Side-chain substitutions in a minibinder against a Ruminococcus DUF7668 domain

The starting design is a helical minibinder of 92 residues that rests mainly on the strands and adjoining loops of its target, a DUF7668 domain-containing protein from an unclassified Ruminococcus. All structures and outcomes described here are computational predictions, and none has been tested experimentally.

Target sequence: MTEQEAKDLAEPIIKEIVNCMADRRYDLIPDSIGFQAEGITIEDFKEWAEDYLTDNELSHYDRYGVPIDFQPQYDKSLYHQFWVDFDKSGTSFEACYDLSTDGKLNDLTLITEFVLHEDGIKVYIVDLHVM

Starting binder sequence: PRRYSKSEIERKEAAIRSLLQELLEKLRENFPDDAEELEEVFENGSPEEVLELLERIIEEIEDEDPRLARFVKFFKRKFLQFYYNYILPELQ

This is the structural model for those sequences.
């Protein structure tokens, strides 16, 4: 699987999660998406996401794809808001998206994992990671 | 061209330092020499030396602890963004 193939596979799923966060409709995140840590529920994820907003005096998450307002001298070749990292074994990859508020990065990153099986792909939310 | 405010740069620096401490904590469990070297190079070295060290750590540990290697890659990406977007413009 190429990097572009992984991005094409992951992007609609990332978009759906991010848009659910933006709309405050965590209940619409598909049940087929698991959580890497055992015992974590969608209610735990919601609490995490909403606590981050409160703790950092942010009002909301932007929808997927809202342009980031960079300074003019910023080298965009050094920044990818959405990226993938393959496992060396080739059996999984992480797909990551930097979240934003009002077009500014809010220092929270959505991390997901795609595990490749012979009979399909399993998707897990790994973390909402600060920075 | 506009620049980030001093307070915004300070907040980003604090965030990258917090992320560094998380990485050092994870490395210390099974790769303490790497953690010690990273801590020293981060404080005393150039940004290029930090990036080179991160690449060597990734290569060294990837087979043994691939999840930690992914986290080192994550840190490397955030450090690169921090340096080239927030620090380098202020030095010029």

The binder's fourth helix supplies most of the contacts. Its Phe74 lies against target Trp83, Thr109, Ile111, His129 and Met131, while its Arg70 and Lys78 form salt bridges with target Glu113 and Asp98, respectively. Farther along, binder Gln81, Tyr84 and Asn85 meet the target segment from Tyr74 to Tyr79. The first helix borders target Asp107, His129 and Met131, and the third reaches target Lys88. Every substitution below is made in the binder, on the running best.

1. Once Glu22Ala is made, the predicted interaction with the target is preserved at about the starting level. Glu22, in the first helix, hydrogen-bonds to target His129, whereas alanine makes no lasting contact. Binder Phe74 also leaves target Met131, and binder Asn85 gains a hydrogen bond to the backbone of target Gln73. The bond to His129 appears dispensable here. The starting design remains the running best.

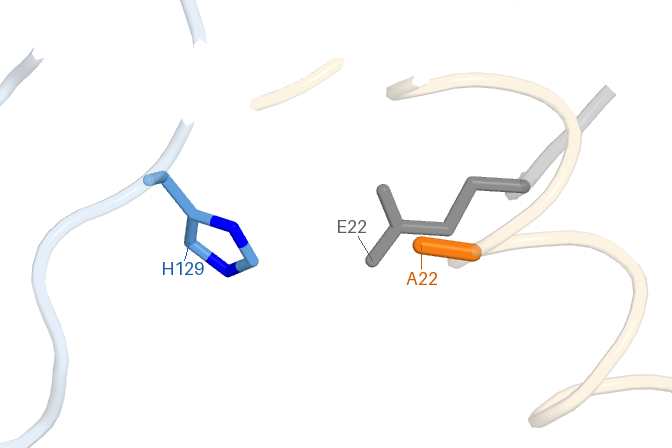
Glu22Ala beside target His129, with the old side chain in gray, the new one in orange and target residues in blue, as in all close-ups. Here and below, any dashes link polar atoms that lie close in one sampled model; the discussion ignores those that don't recur across predictions.

2. The Ala15Gly + Arg70Phe candidate is predicted to be a better binder than the running best. Position 15, in the first helix, only grazes target Met131 with either residue. At position 70, phenylalanine gives up arginine's bonds to target Ser92 and Glu113 and lies across Asp85, Glu94, Cys96 and Ile111. Binder Lys73 gains a salt bridge with target Asp85. The ring probably suits the nonpolar patch at Cys96 and Ile111, although its effect is not isolated. Both substitutions are carried forward.

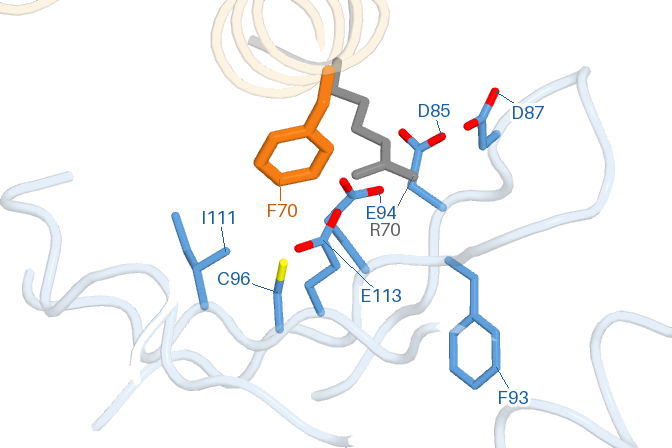
Arg70Phe among target Asp85, Glu94, Cys96, Ile111 and Glu113.

3. With Arg3Gln + Leu88Pro, the binder is expected to bind about as before. Arg3, in the N-terminal loop, pairs with target Asp69 and rests on Gln71, and glutamine keeps neither contact. Position 88, late in the fourth helix, has no persistent target contact as leucine or proline. The peripheral salt bridge seems to contribute little, and the running best is unchanged.

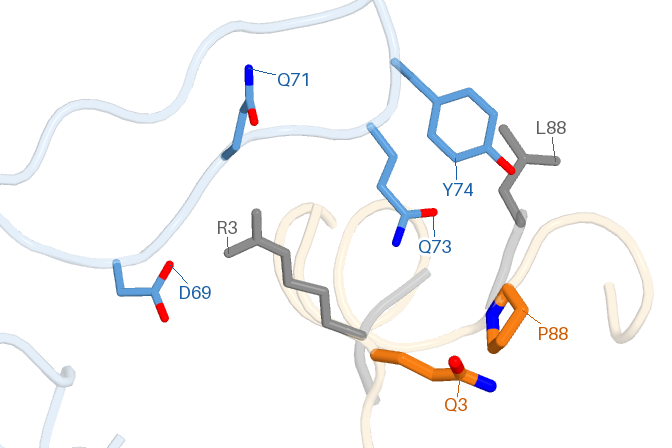
Arg3Gln + Leu88Pro with target Asp69, Gln71, Gln73 and Tyr74.

4. Arg67Leu + Tyr84Ile yields a binder predicted to grip the target less firmly. Both positions lie in the fourth helix. Leu67 cannot keep arginine's salt bridge with target Glu113 and only brushes Gln36 and Glu94. Ile84 loses tyrosine's packing against target Leu78 and scarcely reaches Asp75. Either shorter side chain could account for the decline, and neither is kept.

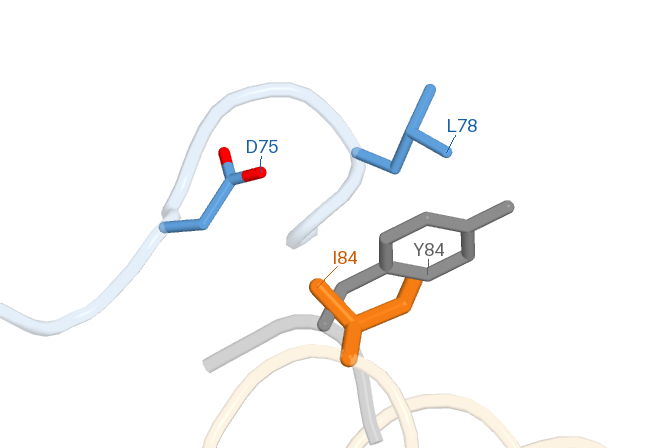
Tyr84Ile near target Asp75 and Leu78.

5. Once Glu22His is made, the modelled interaction is severely undermined. Histidine loses the hydrogen bond to target His129, but alanine does so without penalty in the starting design, so that loss is an insufficient explanation. Binder Phe74 also loses its packing on target Met131, and binder Lys78 its bond to that residue's backbone. The bulkier ring may disturb this corner of the interface indirectly. Glu22 stays.

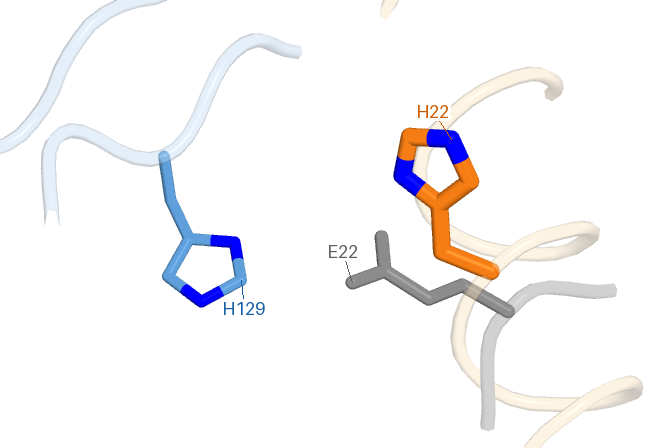
Glu22His beside target His129.

6. The Leu19Phe + Arg67Lys candidate is computed to be a better binder than the running best. In the first helix, Leu19 touches only target Met131, whereas phenylalanine covers His129 as well. Lys67 gives up arginine's salt bridge with target Glu113 and makes only glancing contacts. Broader aromatic packing is the likelier source of the gain, though the two changes are not separated. Both enter the running best.

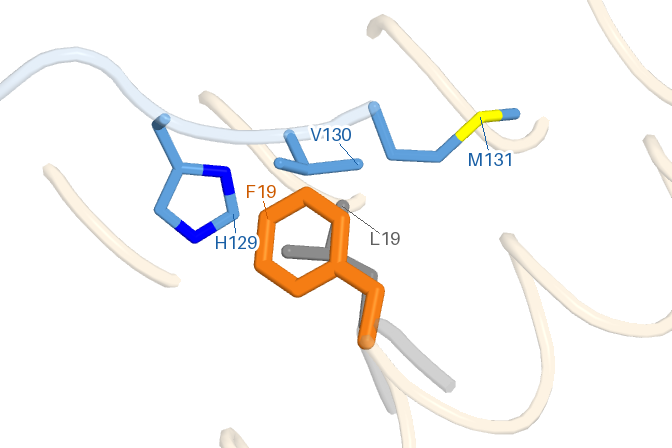
Leu19Phe against target His129, Val130 and Met131.

7. With Gln81Met, the binder is predicted to bind more tightly. In the running best, this fourth-helix glutamine rests on target Phe70, and methionine engages both Phe70 and Tyr79. A flexible, nonpolar side chain plausibly fits these rings better than an amide. The binder's N-terminus also makes new contacts: Pro1 meets target Gln73, and Arg2 pairs with Asp69 while approaching the like-charged Lys104. Met81 is carried forward.

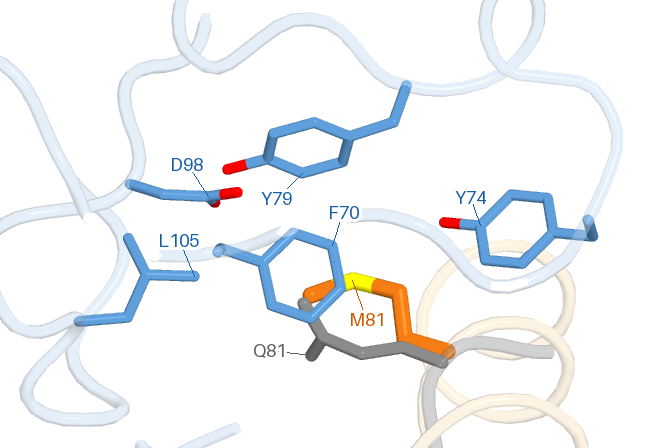
Gln81Met with target Phe70, Tyr74, Tyr79, Asp98 and Leu105.

8. Pro1Tyr + Asn85Gln yields a binder expected to grip less firmly. Tyr1 loses proline's contact with target Gln73. Asn85, in the fourth helix, nestles against target Phe70, Pro72 and Gln73 and hydrogen-bonds to the backbone of Gln71 and Gln73, while glutamine retains only the Phe70 contact. Its extra methylene may carry the amide out of register with the loop, though Tyr1 could also contribute. Neither is kept.

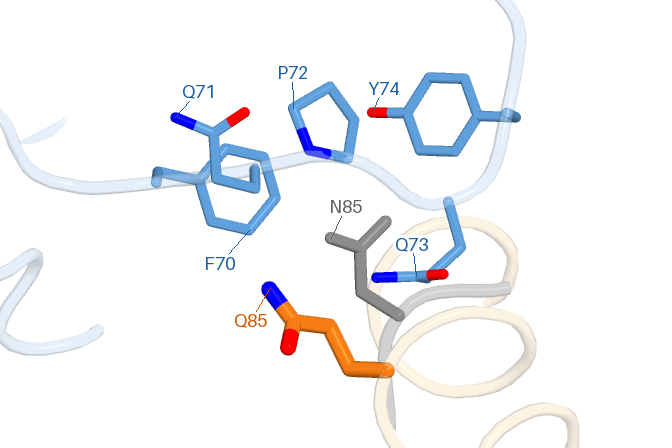
Asn85Gln along the target loop from Phe70 to Tyr74.

9. Once Lys78His is made, the predicted interaction is greatly weakened. Histidine keeps the packing and backbone hydrogen bond at target Met131 but loses the salt bridge with Asp98 and the hydrogen bond to Thr109. Being shorter and mostly uncharged, it probably cannot replace the lysine amine in this polar site. Lys78 stays.

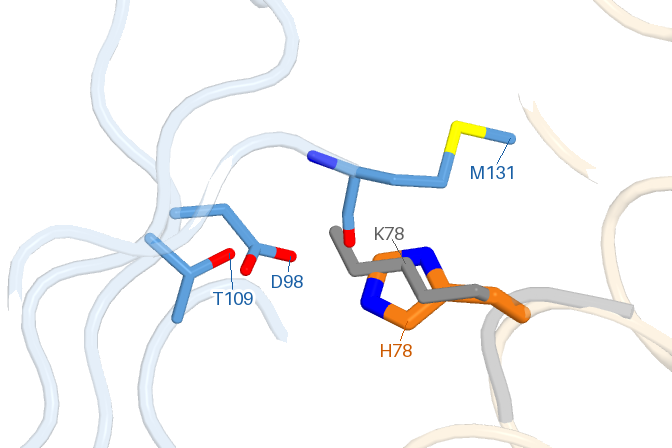
Lys78His among target Asp98, Thr109 and Met131.

10. The Asn85Leu candidate is modelled as a worse binder than the running best. Leucine, similar to asparagine in size, contacts target Phe70 and Tyr74 but cannot hydrogen-bond to the backbone of Gln71 and Gln73. Together with the glutamine result, this suggests that the loop needs a polar group at the right reach. Asn85 is retained.

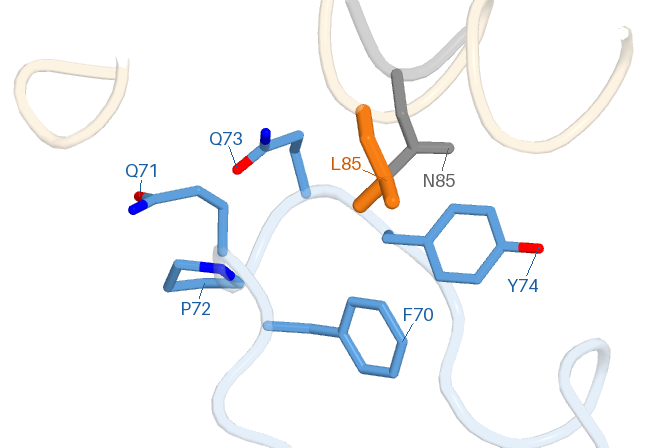
Asn85Leu beside target Phe70, Gln71, Pro72, Gln73 and Tyr74.

11. With Phe71Tyr, the binder is expected to bind much as before. Phe71, in the fourth helix, rests on target His129, while tyrosine lightly touches Ile111, Val126 and His129. The added hydroxyl finds no hydrogen-bonding partner on the target and seems to be merely tolerated. The running best keeps Phe71.

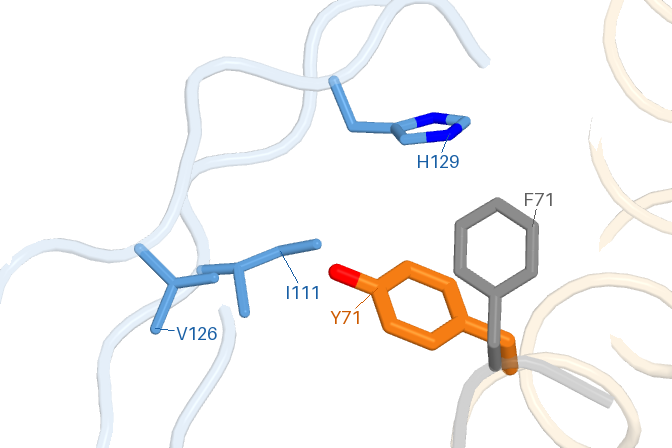
Phe71Tyr near target Ile111, Val126 and His129.

12. Phe19Trp + Arg77Lys yields a binder predicted to grip far less firmly. Trp19 still covers target His129 and Met131. Lys77, in the fourth helix, reproduces arginine's packing on target Tyr79 and Trp83, its bond to the His80 backbone and its salt bridge with Asp98. Binder Pro1, Glu8 and Glu22 lose their contacts with target Gln73, Lys104 and His129, respectively, but the contacts at the substituted positions do not explain so large a drop. Both substitutions are discarded.

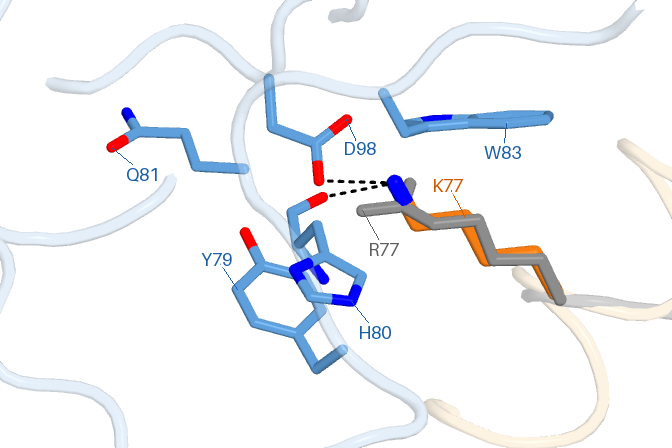
Arg77Lys with target Tyr79, His80, Trp83 and Asp98.

13. Once Glu8Tyr + Tyr84Thr is introduced, the computed interaction is badly undermined. The binder shifts on the target. Tyr8, in the first helix, trades glutamate's salt bridge with target Lys104 for a hydrogen bond to Asn56. Thr84 touches target Phe70 in place of Gln73 and Tyr74, where the tyrosine lies in the running best. Losing either contact might free the binder to move. Neither change is kept.

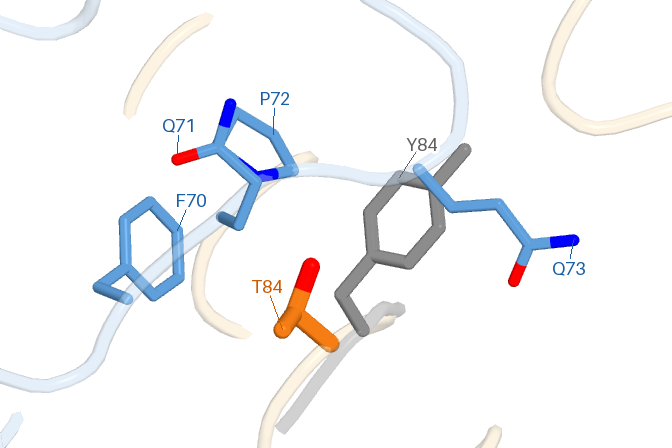
Tyr84Thr near target Phe70, Gln71, Pro72 and Gln73, with the old binder laid onto the new pose.

14. The Phe19Ile + Arg77Ile candidate is predicted to be a much worse binder than the running best. The binder again changes position. Ile19 keeps target Met131 but loses His129. Ile77 touches only target Trp83, without arginine's links to Tyr79, His80 and Asp98. A short hydrocarbon cannot supply both packing and charge, which may explain the decline, although position 19 also loses coverage. The running best stands.

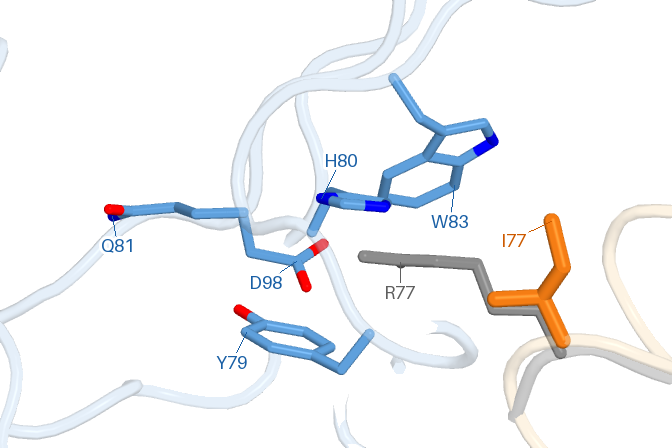
Arg77Ile with target Tyr79, His80, Trp83 and Asp98.

15. With Pro1Ser + Phe70Arg, the binder is expected to bind far more loosely. Ser1 loses the contact with target Gln73. The restored Arg70 regains its salt bridge with target Glu113 but leaves Trp83, Asp85, Cys96 and Ile111, and binder Arg77 loses target Tyr79 and Asp98. Alongside candidate 2, this suggests that covering the strands matters more than pairing with Glu113, though Ser1 may share the cost. Neither substitution is adopted.

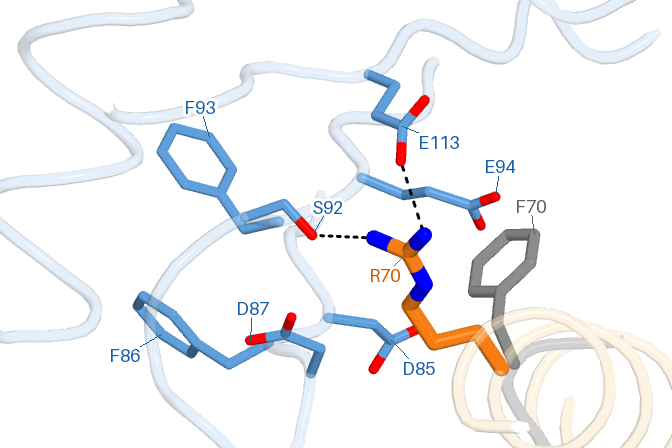
Phe70Arg among target Asp85, Asp87, Ser92, Glu94 and Glu113.

16. Arg77Leu + Tyr84Arg yields a binder predicted to grip much less firmly. The complex cannot be placed reliably, so no new contacts can be assigned. The pair removes both the arginine that links target Trp83 and Asp98 and the ring that rests on target Gln73 and Tyr74. Their separate effects are unknown, and both original residues stay.

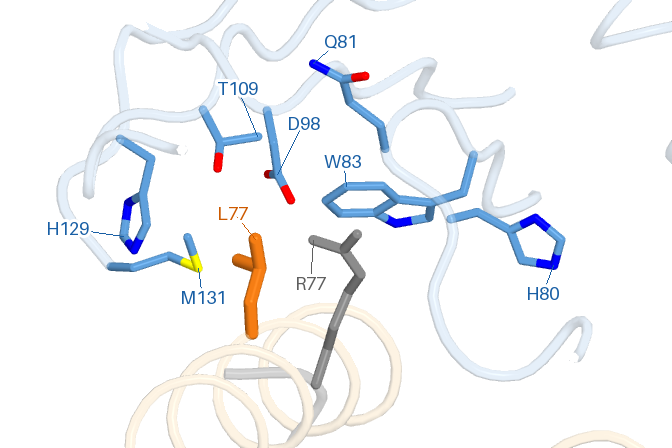
Arg77Leu with target His80, Gln81, Trp83 and Asp98.

17. Once Pro1Ser + Met81Phe is introduced, the predicted interaction is weakened. Phe81 keeps target Phe70 and Tyr79 and adds Tyr74 and Leu105, while Ser1 loses target Gln73. Binder Arg2 and Glu8 also lose their salt bridges with target Asp69 and Lys104. The rigid ring may fit less comfortably than methionine despite touching more, or the serine may be responsible. Neither is carried forward.

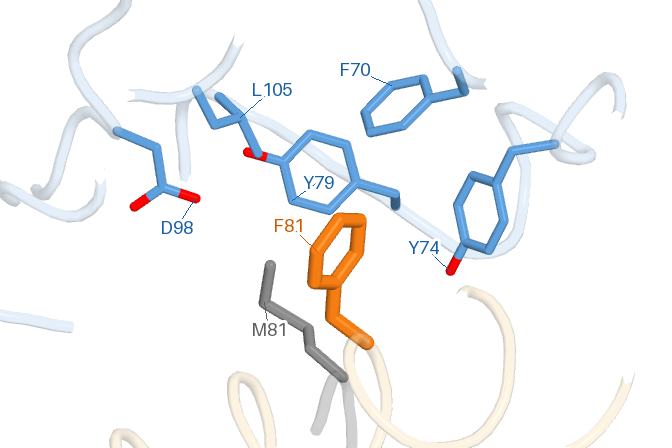
Met81Phe among target Phe70, Tyr74, Tyr79 and Leu105.

18. The Glu8Leu + Lys78Asp candidate is computed to be a far worse binder than the running best. Leu8 loses the salt bridge with target Lys104. Asp78 hydrogen-bonds to target His129 and still touches Met131, but loses Asp98, Thr109 and the Met131 backbone bond. As with histidine, the missing positive charge is a likely cause, here compounded by an acid near target Asp98 and perhaps by Leu8. Both are discarded.

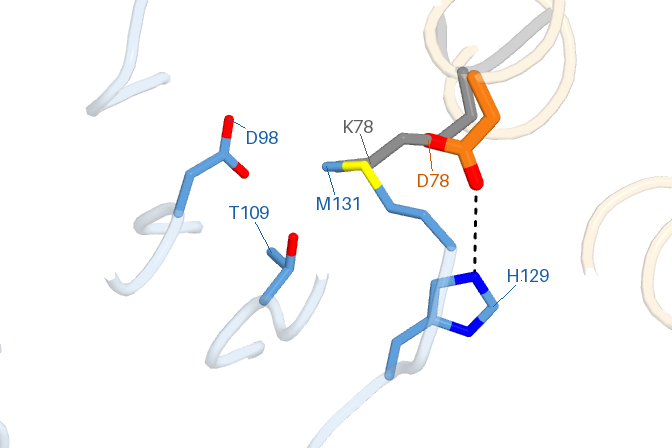
Lys78Asp among target Asp98, Thr109, His129 and Met131.

19. With Met81Glu, the binder is predicted to bind more loosely. Glutamate keeps target Tyr79, loses Phe70 and brings a negative charge close to Asp98. Binder Arg77 also leaves target Tyr79. Charge repulsion and reduced nonpolar packing probably both contribute. Met81 is retained.

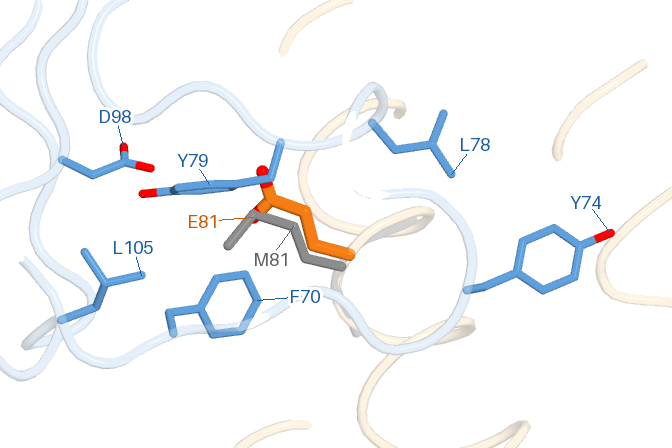
Met81Glu with target Phe70, Tyr74, Tyr79 and Asp98.

The best design overall is candidate 7, which carries Ala15Gly + Leu19Phe + Arg67Lys + Arg70Phe + Gln81Met. It is predicted to bind far better than the starting design, and its interface is modelled with confidence.

Final binder sequence: PRRYSKSEIERKEAGIRSFLQELLEKLRENFPDDAEELEEVFENGSPEEVLELLERIIEEIEDEDPKLAFFVKFFKRKFLMFYYNYILPELQ

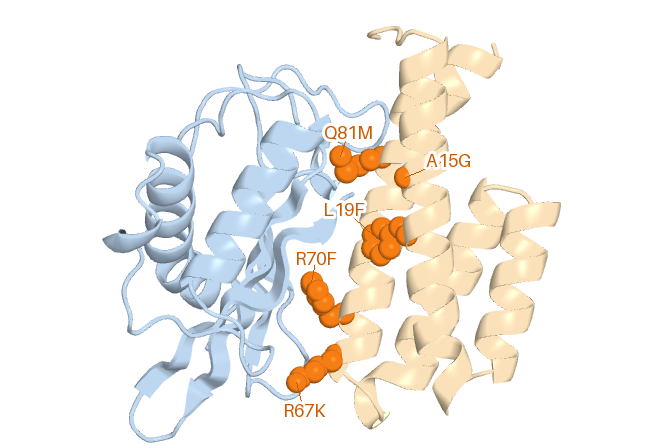
The final complex, with the target in pale blue, the binder in pale orange and side chains that differ from the start as orange spheres.

The predictions favor a binder whose fourth helix lays aromatic rings on the target's strands, with binder Phe70 and Phe74 covering the surface around target Trp83, Cys96 and Ile111. Phe19 extends this cover over target His129 and Met131. Beside target Asp98, they favor long, positive side chains: Lys78, which is supported by a single substitution, and Arg77, which is only ever varied alongside another position. Toward the target's loops, they favor flexible, nonpolar Met81 against target Phe70 and Tyr79, and the short amide of Asn85 against the target backbone. Binder Tyr84 also appears worth keeping, although its contribution is not isolated.

The predictions disfavor acids near target Asp98, loss of the positive charge at binder position 78, a longer or nonpolar residue at 85, histidine at 22 and, in the combination tested, a return to arginine at 70. Some polar contacts at the rim, such as those of binder Arg3 and Glu22, appear expendable, and a side chain that touches more of the target does not necessarily improve predicted binding.